User: How does this nanobody sit on its target, a GAF domain-containing protein from Silicimonas sp.?
Target, possibly a single domain: MQSNVDRRTGWISRGNSTSLCSVVRDHVGPVSINDLSSREDLTGAIERRRYGAVSYLGAPVFGPHGEVAGVLAAMTSVVHCWSRRERELVSDHAFLLSEQIMLGAALQTLKLLSRERTAFSTIN
Starting nanobody: DVQLQASGGGSVQAGGSLRLSCVASQNTVSDITVGWYRQVPGSQRERVALIFRGLLFPAGSVEGRFTISRDNAKNSIYLQMNNLKPEDSAVYYCRAAEYDSYWGQGTQVTVSS

Predicted structure:
Amino acid sequence: MQSNVDRRTGWISRGNSTSLCSVVRDHVGPVSINDLSSREDLTGAIERRRYGAVSYLGAPVFGPHGEVAGVLAAMTSVVHCWSRRERELVSDHAFLLSEQIMLGAALQTLKLLSRERTAFSTIN
Amino acid sequence: DVQLQASGGGSVQAGGSLRLSCVASQNTVSDITVGWYRQVPGSQRERVALIFRGLLFPAGSVEGRFTISRDNAKNSIYLQMNNLKPEDSAVYYCRAAEYDSYWGQGTQVTVSS
């Protein structure tokens, strides 16, 4: 669930660890890092420590009230210069996921009003 | 880089309306999150409304009263504020966020009871 998509409103990491998803959430915008080893402020990030990430590209996925409900991320184990096309691809998919969350919320409202069984569930 | 110019603040009686404008020097269409924030002294800036592509997200505290909109021809975003309350008094800032974050200068909104 959390490797490339974060659809939750809370933190993924535990204790004093910080995830790069929190960097995206606090920025409320895309984050592109070609070389994480040059970021001393991010040495504790779980993506570096647990997943061996050296490069990171993340975009926010918005929930129904404009909160960052998750982060769509791509990462590699080597230094990587994220191209314009790669950045646009991640941002486009983050937008599509945001639309799906909005649709899911609207369908839950319609379900409550119409008493229909939900055909939708939370998507991860 | 993006330069942002915010305007439209002022003083108004409770129940009144104001329209804030923010003009951007350029617009990178697909990746920019654009929004309005407000701040009272001693507090952190609070997000008031956000645009991401075609999605509009007013904050819950202002839902139904504030409307964010965009005019691509004028490189502008707007915040229409209706039914203003004294607690809406703050300095309002527009923001554009791609990989860097760009802020406009604040515009003061004062709502008297």
């Amino acid at each position: 669930m959390q490797s490339n998509v974060d659809r939750r409103t809370g933190w993924i990491s535990r204790g004093n660890s910080t995830s790069l998803c929190s960097v995206v959430r606090d920025h409320v915008g895309p984050v592109s890092i070609n070389d994480l080893s040059s970021r001393e402020d991010l040495t504790g990030a779980i993506e570096r420590r647990r997943y061996g990430a050296v490069s990171y590209l993340g975009a926010p996925v918005f929930g129904p009230h404009g909160e960052v409900a998750g982060v769509l991320a791509a990462m590699t184990s080597v230094v990587h210069c994220w191209s314009r096309r790669e950045r646009e691809l991640v941002s486009d998919h983050a937008f599509l996921l945001s639309e799906q969350i909005m649709l899911g919320a609207a369908l839950q409202t319609l379900k409550l009003l119409s008493r229909e069984r939900t055909a939708f569930s939370t998507i991860n | 880089d993006v330069q942002l110019q915010a305007s439209g603040g002022g003083s108004v009686q409770a129940g009144g309306s104001l329209r804030l404008s923010c003009v951007a020097s350029q617009n990178t269409v697909s990746d920019i999150t654009v929004g309005w924030y407000r701040q009272v002294p001693g507090s952190q800036r609070e997000r008031v409304a956000l645009i991401f592509r075609g999605l509009l997200f007013p904050a819950g505290s202002v839902e139904g009263r504030f409307t964010i909109s965009r005019d691509n021809a004028k490189n502008s975003i707007y915040l229409q504020m209706n039914n203003l309350k004294p607690e809406d008094s703050a300095v309002y800032y527009c923001r554009a966020a791609e990989y860097d974050s760009y802020w406009g200068q604040g515009t003061q909104v004062t709502v008297s009871s």

Expert: The structures and binding changes here are all computed, not measured. Numbering is sequential along each chain. In CDR2, L50, F52, L55 and F57 cover a largely hydrophobic target patch around F62 and F95, while R53 pairs with target D92. CDR3 lies by target H27 and P30, and framework R47 hydrogen-bonds to the backbone of target G66. Each trial mutates the parent, meaning the best nanobody yet.

User: What is your best estimate of whether R95Y strengthens, weakens or preserves binding?

Expert: Weakens, by this estimate. R95 in CDR3 hydrogen-bonds to the backbone of target H27, a bond tyrosine may be unable to reproduce. The variant has no reliable pose, so its contacts are unknown.

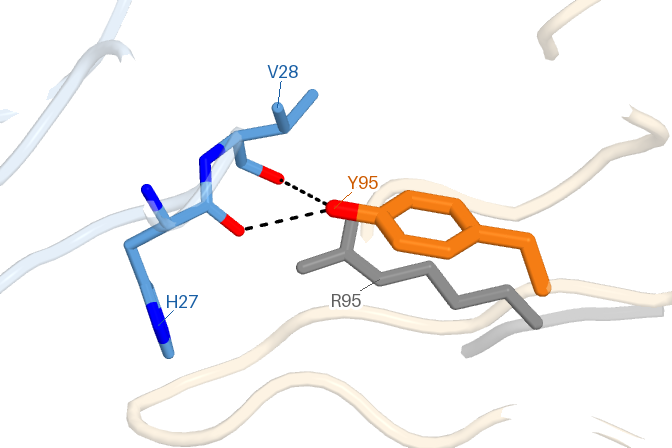
R95Y beside target H27 and V28, with the old side chain gray, the new one orange and the target blue. Dashes in these pictures mark polar contacts in a single prediction; the text follows the consensus of the predictions, so the two can differ.

User: Does A97P do anything to binding?

Expert: Yes, it is predicted to weaken it greatly. A97 in CDR3 only grazes target H27, V28 and P30. Proline may distort the loop, though the variant's placement is uncertain.

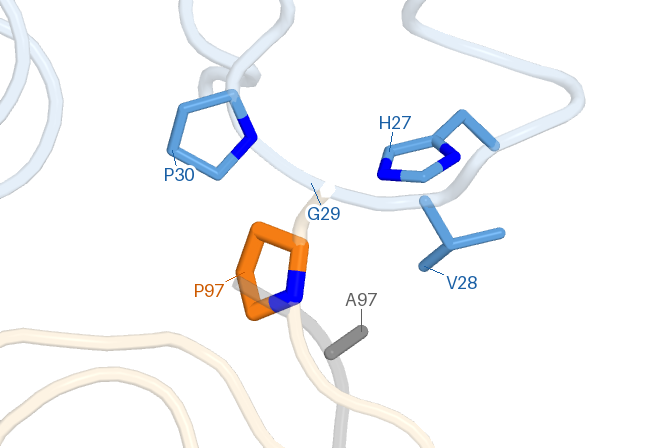
A97P with target H27, V28, G29 and P30.

User: Does the S30P variant lose affinity?

Expert: No, predicted affinity is about the same. Neither residue at this CDR1 position holds a steady target contact, although binder F57 loses touch with target P64. The parent stays.

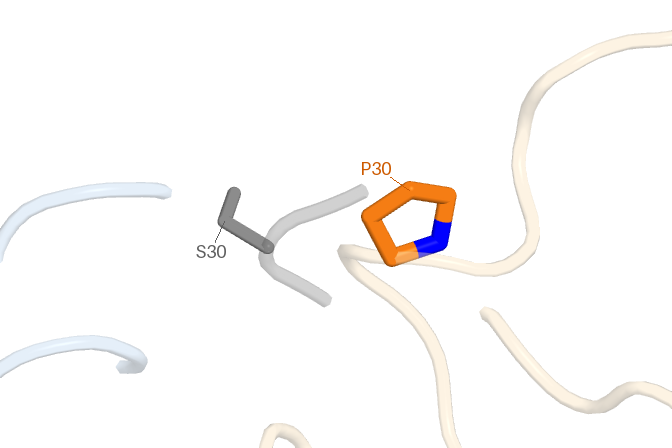
S30P, with the old binder overlaid on the new pose and no target residue close enough to draw.

User: What would you anticipate from L50G, F57I, Y99I and S101R together?

Expert: A large predicted decline, with no dependable pose. L50 rests on target V28 and F62, and F57 on F62, P64 through G66 and M102, so shrinking both plausibly strips away hydrophobic contact. But Y99 and S101, near target P30 and H27 respectively, change too, so the blame cannot be assigned.

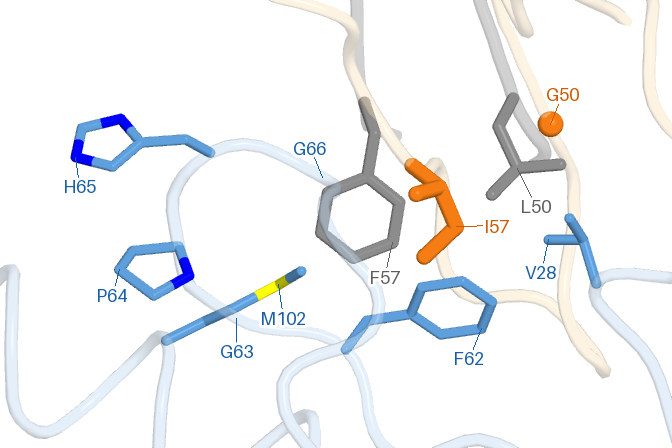
F57I and L50G near target V28, F62, P64 and M102.

User: By your estimate, does R95L strengthen, weaken or preserve binding?

Expert: It weakens it greatly, by this estimate, and leaves the pose unresolved. Leucine's side chain cannot hydrogen-bond to target H27. Since tyrosine also fares poorly, arginine's long, polar reach seems to matter.

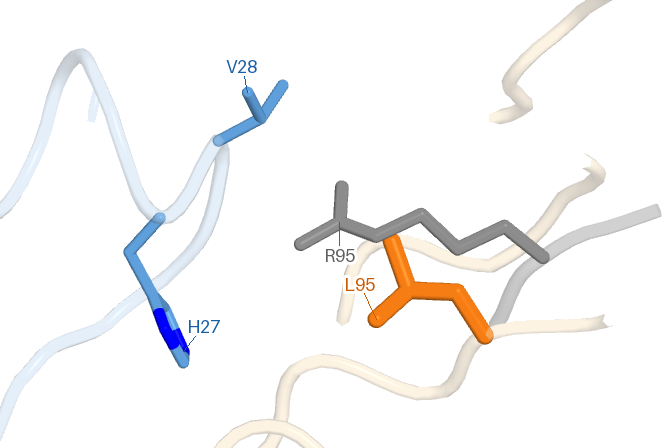
R95L beside target H27 and V28.

User: Do V29S, F52L, Y99P and S101A together affect binding?

Expert: Yes, predicted binding is far weaker. V29 has no steady contact and S101 very little, but F52 lies against target F62 and F95, and Y99 against P30, V31, S32 and R87. Losing those rings may be costly, though no trustworthy pose confirms it.

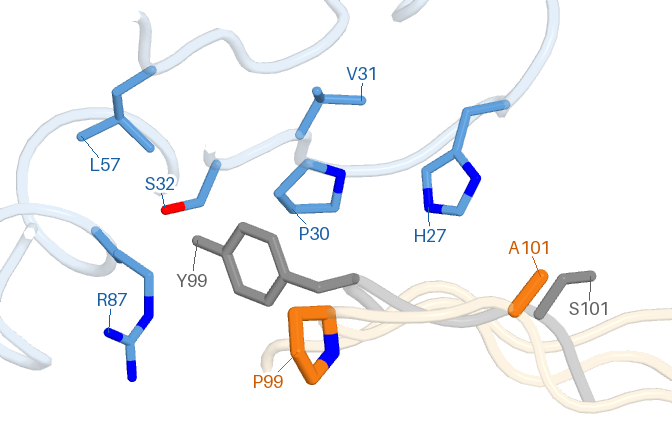
Y99P and S101A near target H27, P30, S32 and R87.

User: Does a variant with T33M, R53D, F57L and Y99S lose affinity?

Expert: Yes, a great deal in the prediction, and it cannot be placed reliably. R53D puts a negative charge where arginine paired with target D92, which likely repels. The F57 and Y99 rings also go, and T33 grows beside target V28 and F62, so the cause is not isolated.

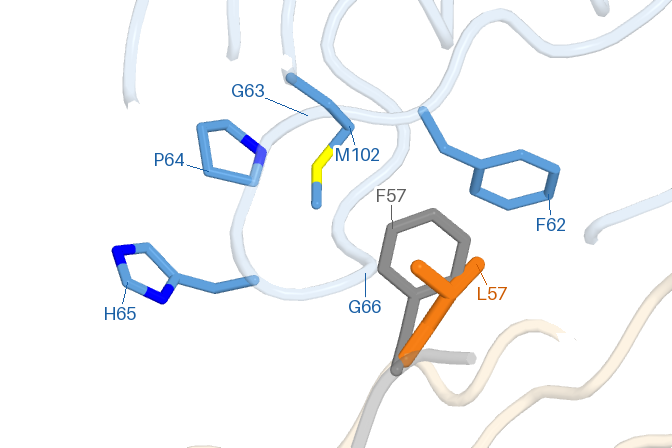
F57L near target F62, P64, H65 and M102, with the variant overlaid on the earlier pose.

User: What would you expect from L50W, L55R, F57L and R95Q?

Expert: A steep predicted decline, with the pose in doubt. Tryptophan may crowd target V28 and F62, and L55R brings charge to a leucine's place against target F95, S98 and E99. Binder F57's ring and R95's charge vanish too, so any of these could contribute.

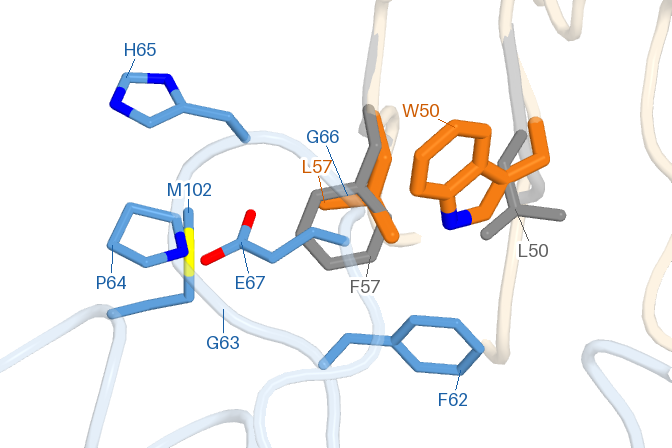
F57L and L50W near target F62, H65, G66 and M102, with the variant overlaid on the earlier pose.

User: What is your estimate for S30R, T33S, L50I and L55F together?

Expert: They weaken binding, by this estimate. Binder S30 and T33 make little or no contact, while the leucines meet target F62 and F95. Their replacements stay hydrophobic, so shape may matter, but without a credible pose that is a guess.

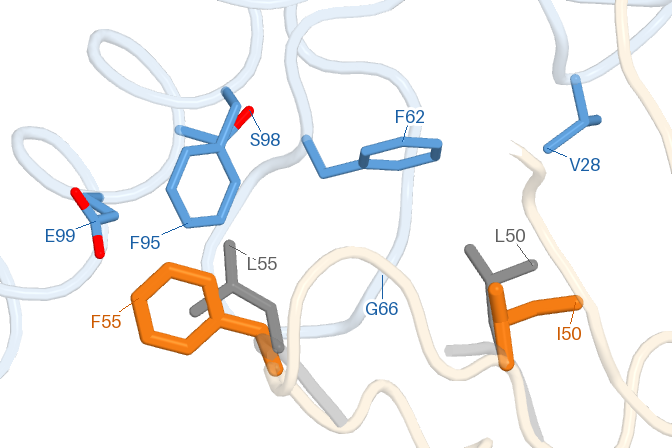
L55F and L50I near target V28, F62 and F95, with the variant overlaid on the earlier pose.

User: Does D31T do anything at all?

Expert: Not really, it is predicted to be neutral. Neither side chain at this CDR1 position steadily engages the target. Binder R53 loses its hydrogen bond to target S91, and F57 its contact with target P64. The parent is unchanged.

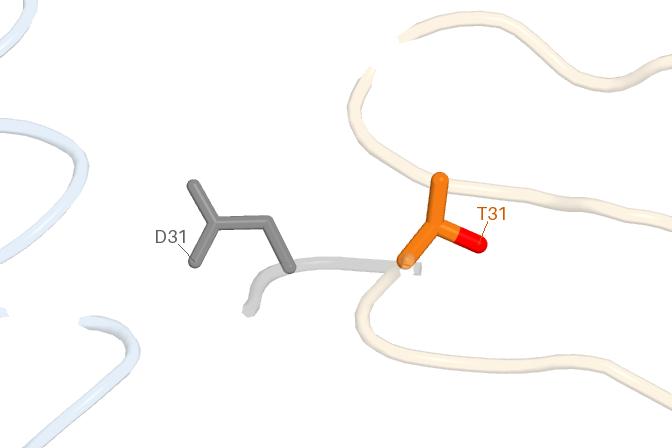
D31T, with the old binder overlaid on the new pose and no target residue near enough to show.

User: Does Y99P alone cost affinity?

Expert: Yes, predicted affinity falls. Tyrosine spans target P30 through S32 and R87. Proline restricts the backbone and removes its amide hydrogen, which may unsettle CDR3, though the new pose is unclear.

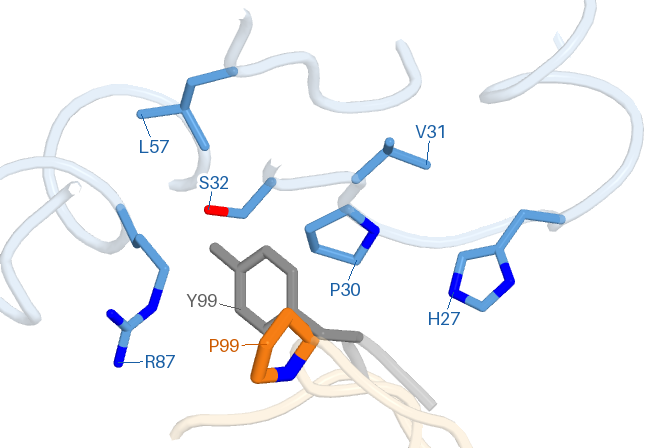
Y99P near target P30, V31, S32 and R87.

User: What outcome would you anticipate for R53L?

Expert: A large predicted decline, with no reliable placement. R53 forms a salt bridge with target D92, hydrogen-bonds to S91 and leans on F95. Leucine can offer only the nonpolar contact, suggesting that the polar interactions are important.

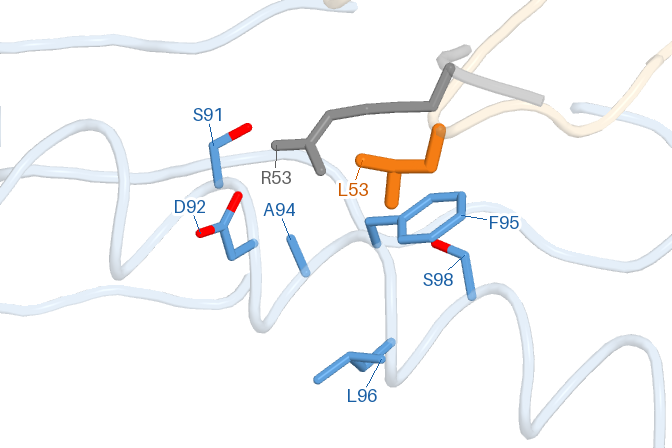
R53L near target S91, D92 and F95, with the variant overlaid on the earlier pose.

User: Would you estimate that F52V, G54P, E98K and Y99I strengthen, weaken or preserve binding?

Expert: They weaken it sharply, by this estimate. The set removes binder F52's ring from target F62 and F95, stiffens CDR2, trims Y99 and reverses the charge of E98, whose backbone bonds to target H27. The pose is uncertain and the effects inseparable.

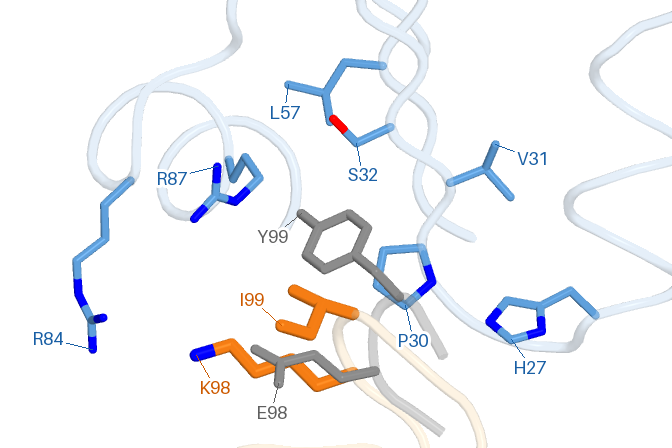
Y99I and E98K near target H27, P30, R84 and R87, with the variant overlaid on the earlier pose.

User: Does G54S change binding?

Expert: Yes, it is predicted to strengthen it. This CDR2 glycine brushes target F95. Serine brushes both F95 and E99, while binder L55 loses its contact with target E99. Serine may steady the loop, but the contacts hardly explain the gain. G54S joins the parent.

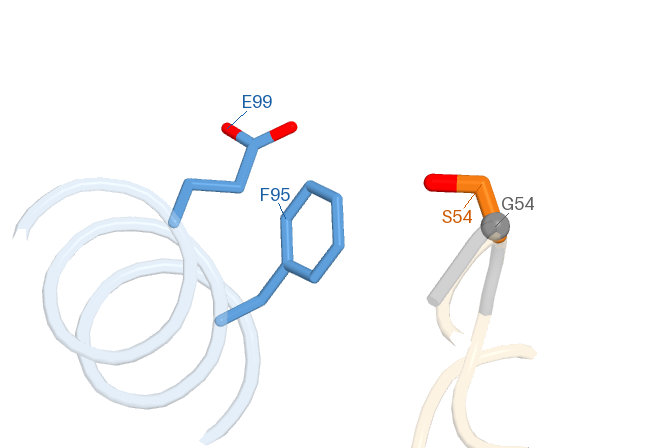
G54S beside target F95 and E99.

User: Does the Y99V variant lose affinity?

Expert: No, it gains predicted affinity and becomes the parent. Tyrosine's close contact with target P30 through S32 and R87 gives way to light touches on H27, P30, S32 and R87. The contacts don't explain this, though compact valine may suit the loop better than tyrosine or proline.

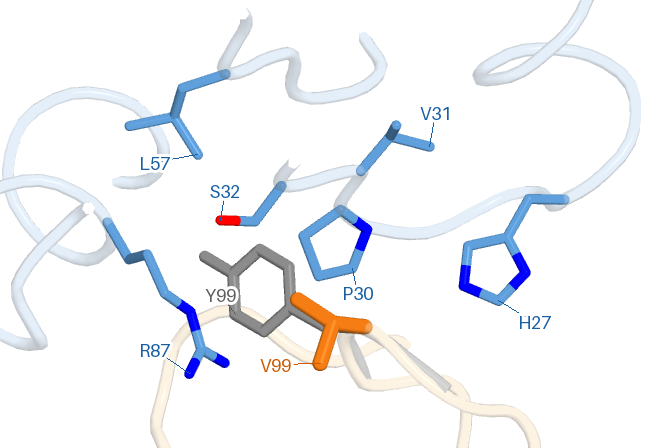
Y99V near target H27, P30, S32 and R87.

User: What would you expect from S30R, D31T, V34L and E98D?

Expert: A predicted improvement, and all are carried forward. In this parent, binder S30 skims target E88 and S91, and D31 forms a salt bridge with target R87. That bridge goes, but R30 pairs with target E88 and D92, and T31 settles against E88 and S91. Binder position 34 stays out of steady contact, D98 keeps the backbone bond to target H27, and L55 loses target S98. Arginine plausibly suits this acidic stretch, but no mutation earns sole credit: S30R also appeared in a weaker combination, and D31T alone was neutral.

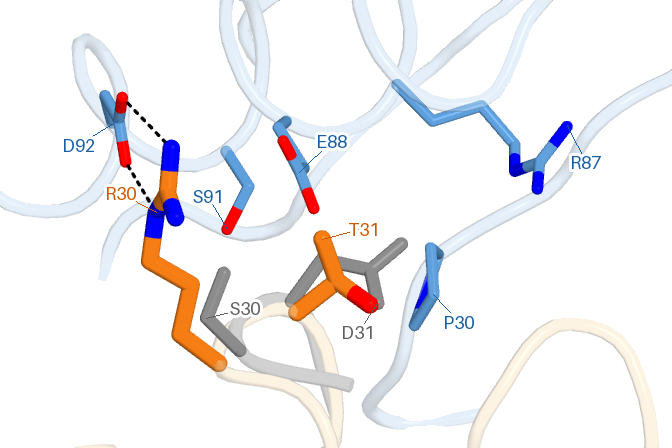
D31T and S30R near target R87, E88, S91 and D92.

User: What is your best estimate for T28L, R30S, T31I and F52Y?

Expert: They weaken binding greatly, by this estimate, so the parent stays. Binder positions 30 and 31 lose their hold on the target, including the salt bridges to E88 and D92, and position 28 stays out of contact. Y52 keeps target F62 and F95 and adds G29, P30 and P60, but binder T33 loses target F62, and F57 loses P64 and H65. The lost charge pairing is a plausible cause, though not isolated.

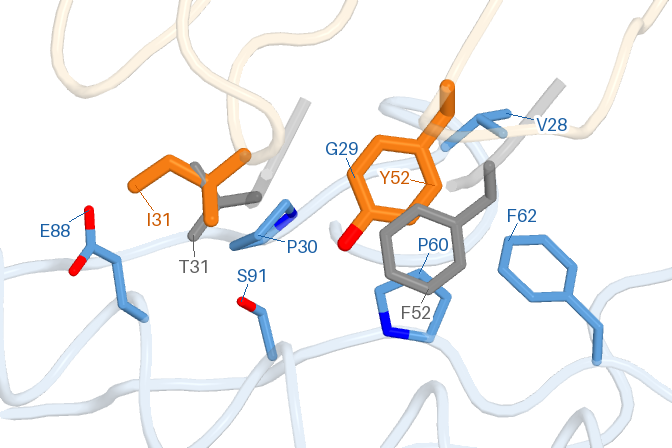
F52Y and T31I near target P30, F62, E88 and S91.

User: Which design comes out best?

Expert: The one carrying S30R, D31T, V34L, G54S, E98D and Y99V. Its predicted binding is far better than the start's, with a confidently modelled interface.
Final nanobody: DVQLQASGGGSVQAGGSLRLSCVASQNTVRTITLGWYRQVPGSQRERVALIFRSLLFPAGSVEGRFTISRDNAKNSIYLQMNNLKPEDSAVYYCRAADVDSYWGQGTQVTVSS

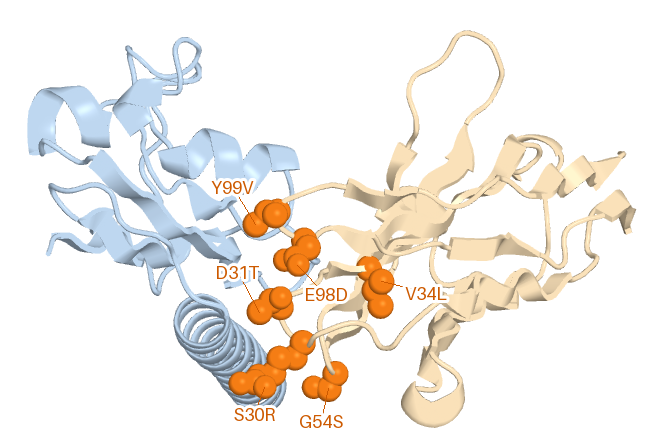
The final complex, with the target pale blue, the binder pale orange and the changed side chains as orange spheres.

User: What does this target want from a binder?

Expert: The predictions favor hydrophobic cover for target F62, F95 and their neighbors, supplied by binder L50, F52, L55 and F57, although these were only changed in groups. They favor arginine at binder positions 53 and, less certainly, 30, facing the acids on the target's helix, and at 95, bonding to target H27. Binder R47 and T33 add hydrogen bonds to the target backbone but were never tested alone. Small side chains do well in the binder: serine at 54, valine at 99 and, within a combination, threonine at 31.

The predictions disfavor proline at binder positions 97 and 99, hydrophobic replacements for R53 or R95, and combinations that reshape the hydrophobic CDR2 side chains.